# A minibinder against a nuclear transport factor 2 family protein

The surface that this binder covers is rich in methionine, with a phenylalanine, prolines and charged residues alongside, spread over strands, a helix and loops. It belongs to a nuclear transport factor 2 family protein from a Gammaproteobacteria bacterium. The 74-residue minibinder meets it mainly with four β-strands.

Target sequence: MSRTSDIAEVRSIIEKYIQGSGTGDAELLRSIFHKDAVMMGAMGDDSMEGTPEPFFKMVDDAPPLLDSGADYLAEIVDIQVFGKAAIATLSEEGFFGMGFVDSFHLLNTDGEWKITSKVFNRD

Starting binder: RRLDNGTLVIANILADGRIFIFVMDKDGEADVVVLPKKEELNFEKEKKEFSKKVPKYSKETVEEIFDIVRELLN

Modelled complex:
Amino acid sequence: MSRTSDIAEVRSIIEKYIQGSGTGDAELLRSIFHKDAVMMGAMGDDSMEGTPEPFFKMVDDAPPLLDSGADYLAEIVDIQVFGKAAIATLSEEGFFGMGFVDSFHLLNTDGEWKITSKVFNRD
Amino acid sequence: RRLDNGTLVIANILADGRIFIFVMDKDGEADVVVLPKKEELNFEKEKKEFSKKVPKYSKETVEEIFDIVRELLN
Repeated sequence: MSRTSDIAEVRSIIEKYIQGSGTGDAELLRSIFHKDAVMMGAMGDDSMEGTPEPFFKMVDDAPPLLDSGADYLAEIVDIQVFGKAAIATLSEEGFFGMGFVDSFHLLNTDGEWKITSKVFNRD
Repeated sequence: RRLDNGTLVIANILADGRIFIFVMDKDGEADVVVLPKKEELNFEKEKKEFSKKVPKYSKETVEEIFDIVRELLN
């Protein structure tokens, strides 16, 4: 598979992250994260460490962003593919009143790309 | 905001004016509670409802969470 095709596939995964976040679709979000994924981030002097499960619950239990009149905006800043590994950077604003820069790592296993980690900083 | 018992609290005002509360205990178990707009908010009622929805948190912890909400609304 070509590098251009791999970049498009990774972009599609990040676009599903954006869609799931905006529409409150935690099942879609679970589908794009690796089962052993980690999620960590900084929120000022505080941190969040662990798995994506609290994030999935937040998305599942809260009012969907696009239904509540929020101006949720996200921009894919960068995608780099290194064979079967990838990195991506996303800028988000309007996520339950918060903004983030997210750094993703992805892995391709048997032709399928999944997010293996997200590290974020809250603006 | 991280409380002394390890609970992480995120509280923000949503675009429609409702109050979003995300709480996560030290074991990573999370809960979401959404409160009415400031103009319709009765703190005593909402604390009681919060305790019913998330009974694992002590009354003291619920007071700390709602102190954060009071700060948010000032």

All structures here are predicted, and effects on binding are computed from those models rather than measured. Each trial mutates the reference, the best binder so far, and is compared with it. Residues discussed with numbers up to 34 are the binder's, and those from 43 upward are the target's.

## Trial 1: p.Met24Gln + p.Ala30Ser

Met24, on binder strand 3, lies against target Met48 and Pro54, and Ala30, on strand 4, also meets Pro54. The pair is predicted to impair binding. Gln24 only grazes its partners, Ser30 makes a backbone hydrogen bond to Lys57, and binder Phe22 leaves Pro54. Thinner nonpolar cover may contribute, but neither mutation can be singled out.

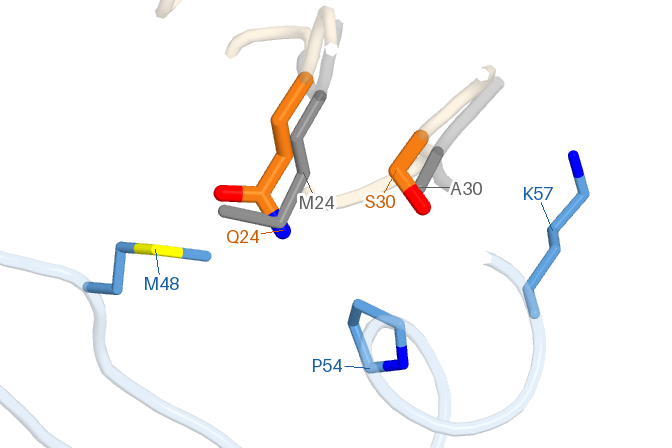
p.Met24Gln + p.Ala30Ser near Met48, Pro54 and Lys57, with old side chains gray, new ones orange and target residues blue. Throughout, dashed lines are the polar contacts of just the one model drawn; the text goes by what most predictions agree on, which may be fewer bonds.

## Trial 2: p.Asp16Pro

Asp16, in a binder loop, just brushes target Ser68. The calculation disfavors proline. Its own contact is equally faint, but neighboring Ala15 loses target Ala70, perhaps because proline restricts the loop's backbone.

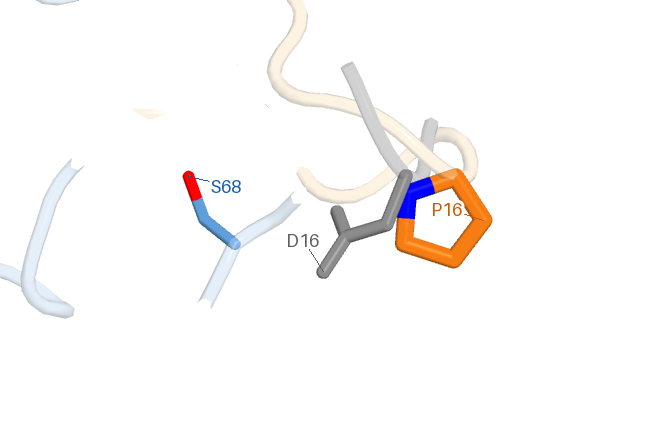
p.Asp16Pro beside target Ser68.

## Trial 3: p.Leu14Met + p.Ala15Lys

Leu14, on strand 2, rests on target Phe96, and loop residue Ala15 on Ala70. Together the mutations are predicted to improve binding, and this design becomes the reference. Met14 keeps Phe96, Lys15 lies against Gly69 and Asp71, and binder Arg1 and Asn12 gain hydrogen bonds to Asp46 and the Gly97 backbone, respectively. Longer, flexible side chains may fit these target loops better, though the credit belongs to the pair.

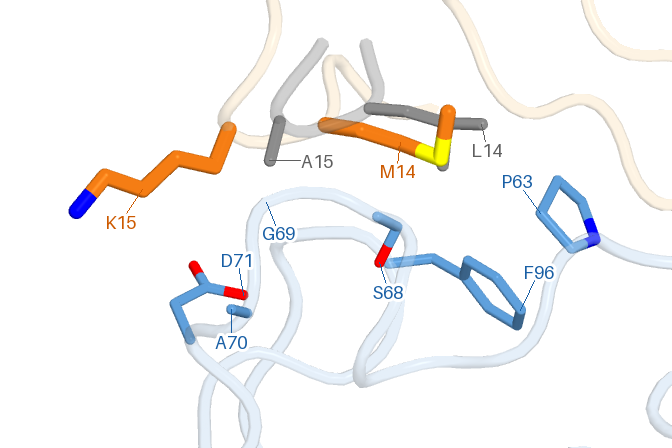
p.Leu14Met + p.Ala15Lys among target Gly69, Ala70, Asp71 and Phe96.

## Trial 4: p.Phe20Asp

Phe20, on strand 3, sits against target Met58, Phe96 and Met98. Aspartate is strongly disfavored by the calculation. No reliable placement of the binder emerges, probably because a charge is costly to bury among these hydrophobic side chains.

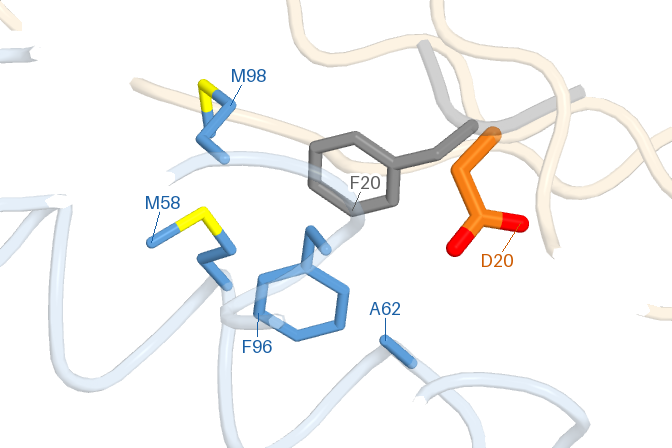
p.Phe20Asp with target Met58, Ala62, Phe96 and Met98.

## Trial 5: p.Met14Ala + p.Met24Asp

Met14 covers target Phe96, while Met24 covers Met48 and Pro54. This combination is predicted to impair binding severely. The complex is too uncertain to yield contacts, but removing nonpolar packing at separate sites is a plausible cause.

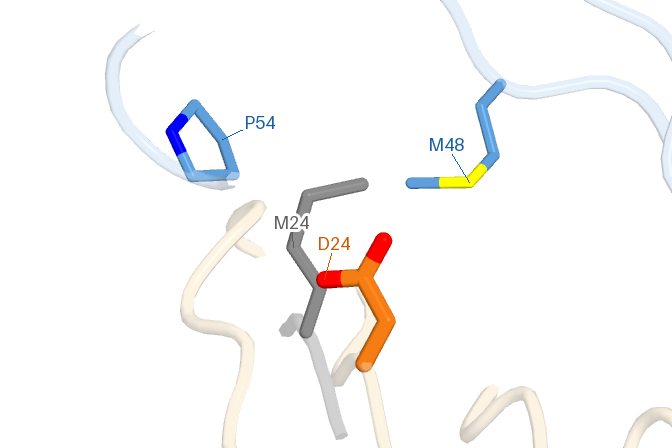
p.Met24Asp beside target Met48 and Pro54.

## Trial 6: p.Lys15Glu + p.Arg18Lys

Lys15 contacts target Gly69 and Asp71, and Arg18, on strand 3, skims Pro63 and Ser68. Predicted binding is essentially unchanged, so the reference stays. Glu15 lies against Asp71 despite their like charges, and Lys18 has no lasting contact. Water may screen the repulsion here.

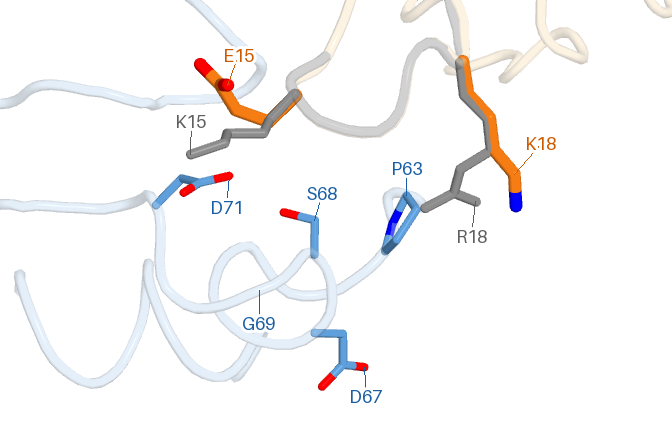
p.Lys15Glu + p.Arg18Lys near target Pro63, Ser68, Gly69 and Asp71.

## Trial 7: p.Asn12Phe + p.Lys15Arg

Asn12, on strand 2, hydrogen-bonds to target Arg122 and the backbone of Phe96 and Gly97, and touches Met98. Lys15 meets Gly69 and Asp71. The calculation strongly disfavors the pair and cannot place the binder reliably. Phenylalanine, bulky and lacking the amide's hydrogen bonds, is the likelier cause, although it is not tested alone.

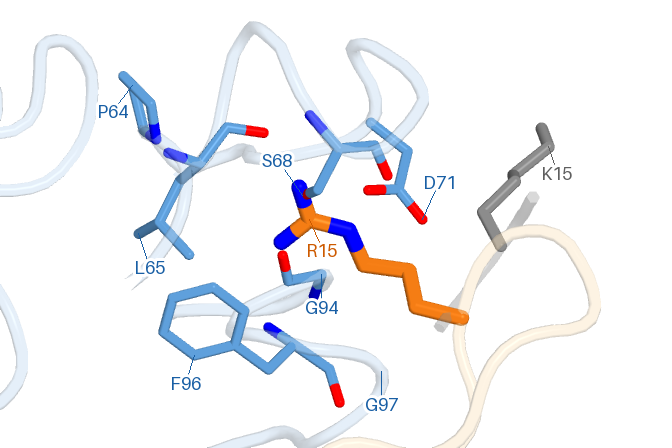
p.Lys15Arg, with the variant laid onto the reference pose, near target Ser68, Asp71 and Phe96.

## Trial 8: p.Asp31Tyr

Asp31, on strand 4, forms a salt bridge with target Lys57. The calculation is indifferent to tyrosine, which is not kept. Tyr31 scarcely reaches Lys57, suggesting that the salt bridge contributes little.

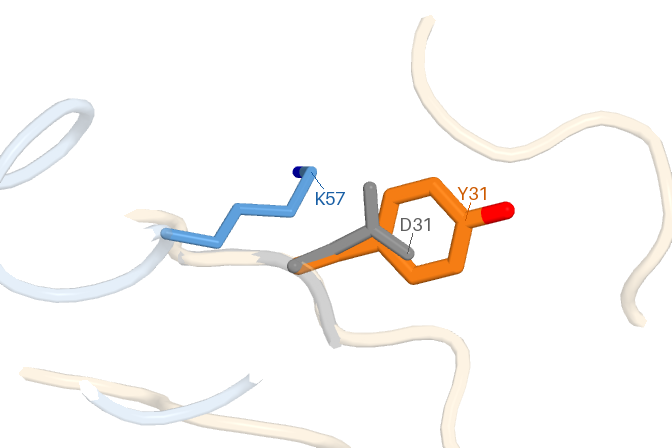
p.Asp31Tyr beside target Lys57.

## Trial 9: p.Arg2Tyr + p.Ala30Asp

Arg2, on strand 1, hydrogen-bonds to target Asp46 and the Ser47 backbone. Ala30 touches Pro54 and, in this reference, bonds through its backbone to Lys57. Binding is predicted to be greatly impaired. Tyr2 merely leans on Asp46, while Asp30 meets Lys57 and approaches Asp61. Lost hydrogen bonds and charge repulsion could both contribute.

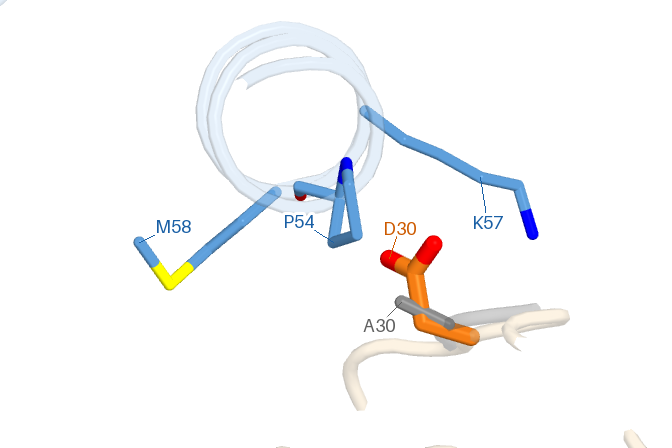
p.Ala30Asp with target Pro54, Lys57 and Met58.

## Trial 10: p.Asn12Met + p.Met14Leu

Asn12 hydrogen-bonds to target Phe96, Gly97 and Arg122, and Met14 rests on Phe96. The pair is heavily disfavored by the calculation, leaving no trustworthy arrangement. Since the starting binder accommodates Leu14, suspicion falls mainly on the missing amide.

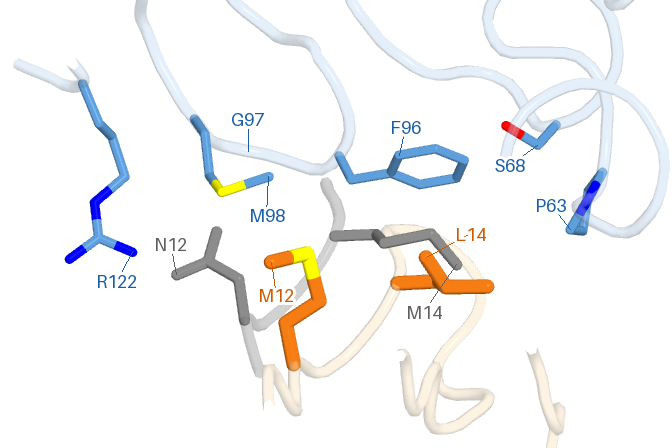
p.Asn12Met + p.Met14Leu near target Phe96, Gly97, Met98 and Arg122.

## Trial 11: p.Met24Gln + p.Val34Ile

Met24 contacts target Met48 and Pro54, and Val34, on strand 4, contacts Pro63. Predicted binding hardly moves, and the reference stands. Ile34 keeps Pro63, while Gln24 again makes only glancing contact. Either glutamine is tolerable here, or isoleucine offsets its cost.

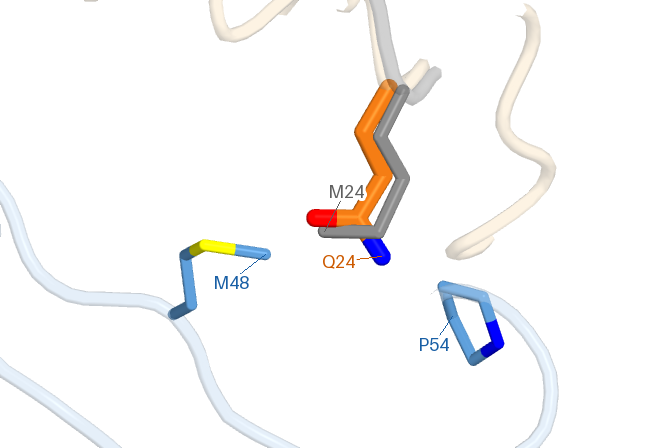
p.Met24Gln beside target Met48 and Pro54.

## Trial 12: p.Ile13Lys + p.Ala30Leu

Ile13, on strand 2, grazes target Phe96 and Gly97, while Ala30 meets Pro54 and Lys57. These mutations are predicted to impair binding sharply. Lys13 only brushes Gly97. Leu30 adds packing against Lys57 and Met58, but binder Phe22 loses Pro54 and Ile10 loses Met98. The larger residue may displace the sheet, although the lysine could also be responsible.

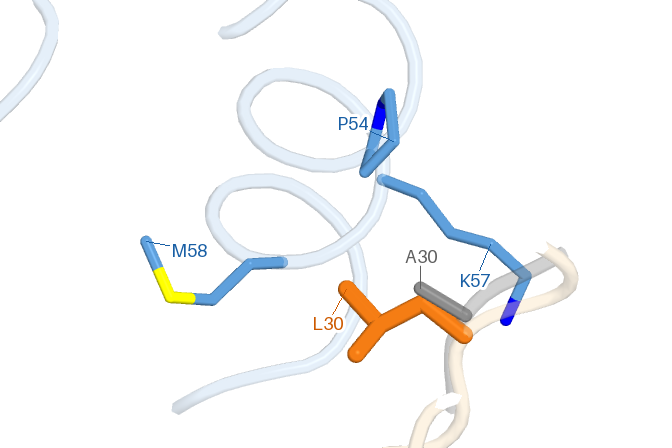
p.Ala30Leu with target Pro54, Lys57 and Met58.

## Trial 13: p.Phe20Leu

Phe20 spans target Met58, Phe96 and Met98. The calculation disfavors leucine, though less than aspartate. Leu20 retains only Phe96, and binder Ala30 and Asp31 lose their bonds to Lys57. Hydrophobic character apparently helps, but reaching the methionines seems to require the larger ring.

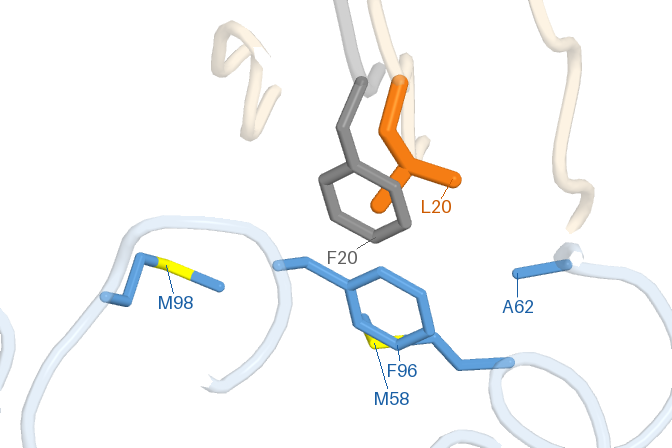
p.Phe20Leu among target Met58, Ala62, Phe96 and Met98.

## Trial 14: p.Leu8Ala + p.Met24Asp

Leu8, on strand 2, lies on target Met43 and Met48, and Met24 on Met48 and Pro54. A large loss of binding is predicted. Ala8 has no steady partner, and Asp24 keeps only Pro54. Shorter side chains and a new charge probably suit this methionine patch poorly.

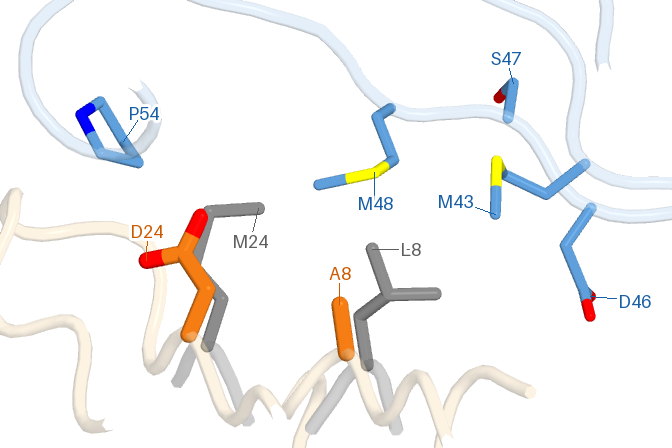
p.Leu8Ala + p.Met24Asp near target Met43, Met48 and Pro54.

## Trial 15: p.Val32Ala

Val32, on strand 4, touches target Met58, Asp61 and Ala62. Alanine is favored by the calculation and is carried into the new reference. It keeps Met58 and gains a backbone hydrogen bond to Asp61. The smaller side chain may let the strand approach the target helix, outweighing the new proximity of binder Asp31 to Asp61.

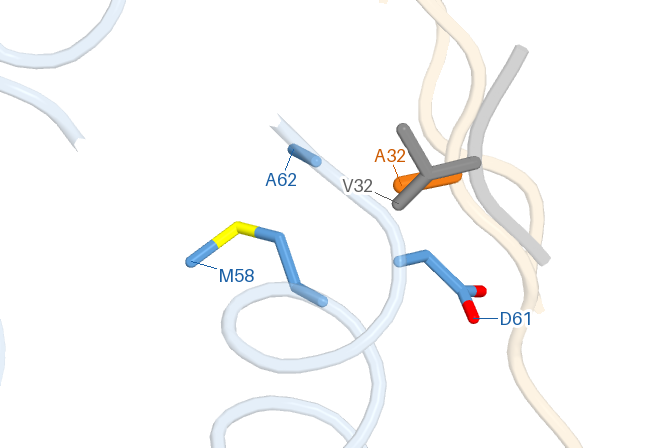
p.Val32Ala with target Met58, Asp61 and Ala62.

## Trial 16: p.Arg2Asn + p.Ala30Glu

Arg2 hydrogen-bonds to the target's Ser47 backbone, and Ala30 meets Pro54 and Lys57. The pair is predicted to impair binding greatly, and no dependable complex results. As in trial 9, losing the arginine and placing an acid against the helix are both possible causes.

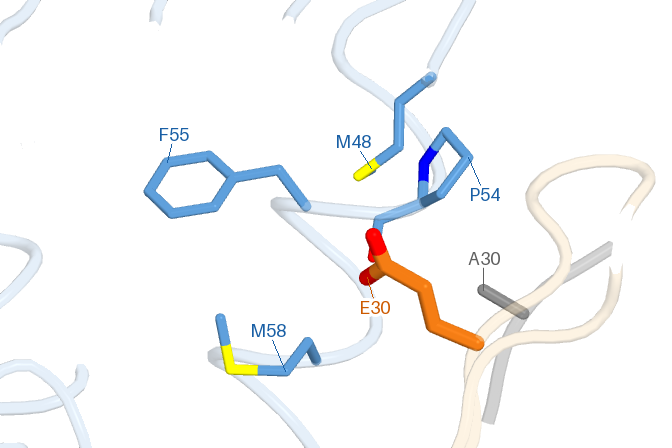
p.Ala30Glu near target Met48, Pro54, Phe55 and Met58.

## Trial 17: p.Asn12Val

Asn12 touches target Met98 while hydrogen-bonding to Phe96, Gly97 and Arg122. The calculation strongly disfavors valine. Val12 keeps only Met98, which binder Ile10 now loses. This single mutation isolates the position and supports the inference that the amide's hydrogen bonds matter.

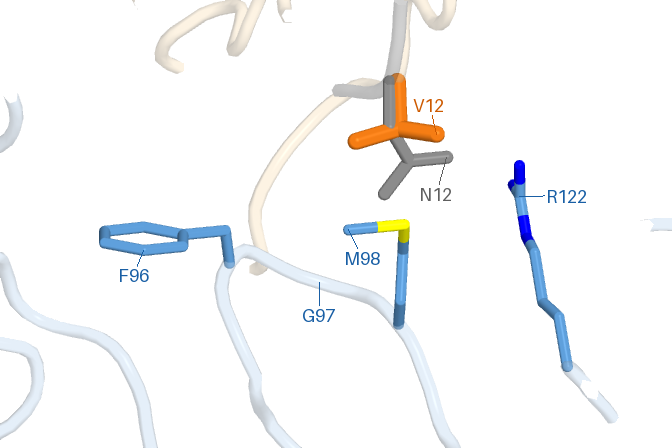
p.Asn12Val among target Phe96, Gly97, Met98 and Arg122.

## Trial 18: p.Val34Arg

Val34 rests on target Pro63. With arginine, predicted binding falls steeply. Arg34 hardly reaches the proline, and binder Ile10, Asn12 and Phe22 lose Met98, Arg122 and Pro54, respectively. Unlike the compact isoleucine, a long charged side chain may unsettle the whole sheet's fit.

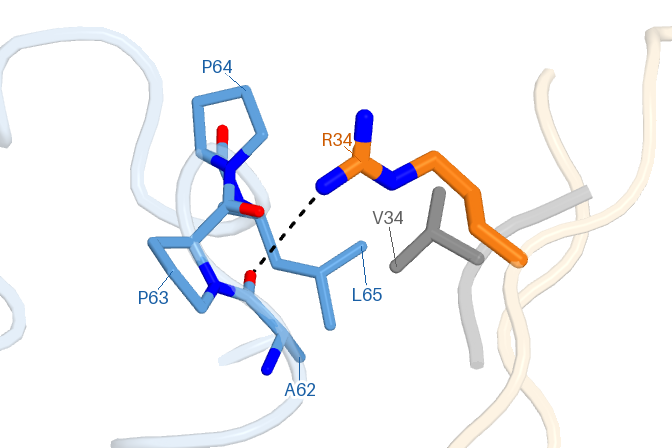
p.Val34Arg beside target Ala62, Pro63, Pro64 and Leu65.

## Trial 19: p.Arg1Lys + p.Met14Leu

Arg1, on strand 1, bonds through its backbone to target Asp46, and Met14 covers Phe96. The calculation disfavors the pair. Lys1 only skims Asp46. Leu14 keeps Phe96, but binder Asn12 loses its Gly97 bond, and both Asn12 and Phe20 lose Met98. Methionine may help seat its neighbors, though its effect is not separated from that of Arg1.

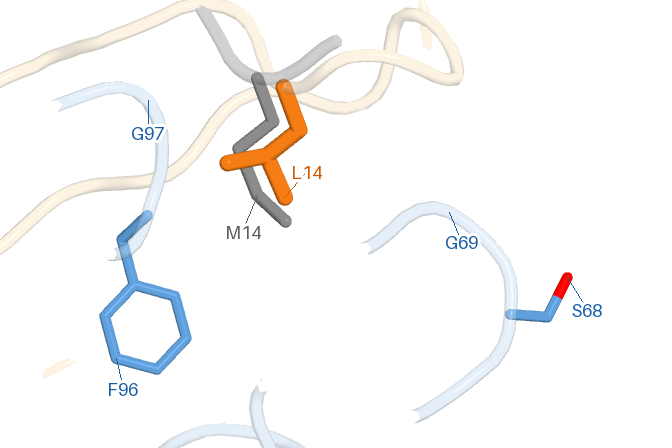
p.Met14Leu near target Ser68, Gly69, Phe96 and Gly97.

## The resulting design: p.Leu14Met + p.Ala15Lys + p.Val32Ala

The best design carries the mutations of trials 3 and 15. It is predicted to bind far better than the starting binder, and its interface is modelled with confidence.

Final binder: RRLDNGTLVIANIMKDGRIFIFVMDKDGEADAVVLPKKEELNFEKEKKEFSKKVPKYSKETVEEIFDIVRELLN

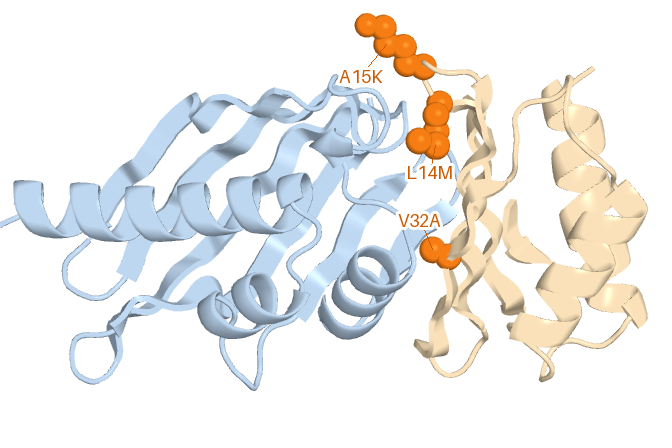
The whole final complex, with the target pale blue, the binder pale orange and side chains that differ from the start as orange spheres.

## What this target wants from a binder

The predictions favor a hydrophobic sheet face with a precisely placed polar group. Single mutations argue most clearly for binder Phe20, whose ring spans target Met58, Phe96 and Met98, and for Asn12, which hydrogen-bonds to Arg122 and the Phe96 and Gly97 backbone. Binder Ile10, Phe22 and Met24 extend the nonpolar cover over the target's methionines and Pro54.

Along strand 4, the calculation prefers alanine at binder position 32 and a compact, branched hydrophobic residue at 34, against target Pro63. Paired mutations suggest, less firmly, keeping a small Ala30, along with Arg2, Leu8 and Met14. Positions 15, 18 and 31 appear more permissive.

The changes to avoid, according to the predictions, are acids at binder positions 20, 24 and 30, bulk at 30, arginine at 34, proline at 16 and nonpolar replacements for Asn12, with the evidence at 24 and 30 coming only from combined mutations.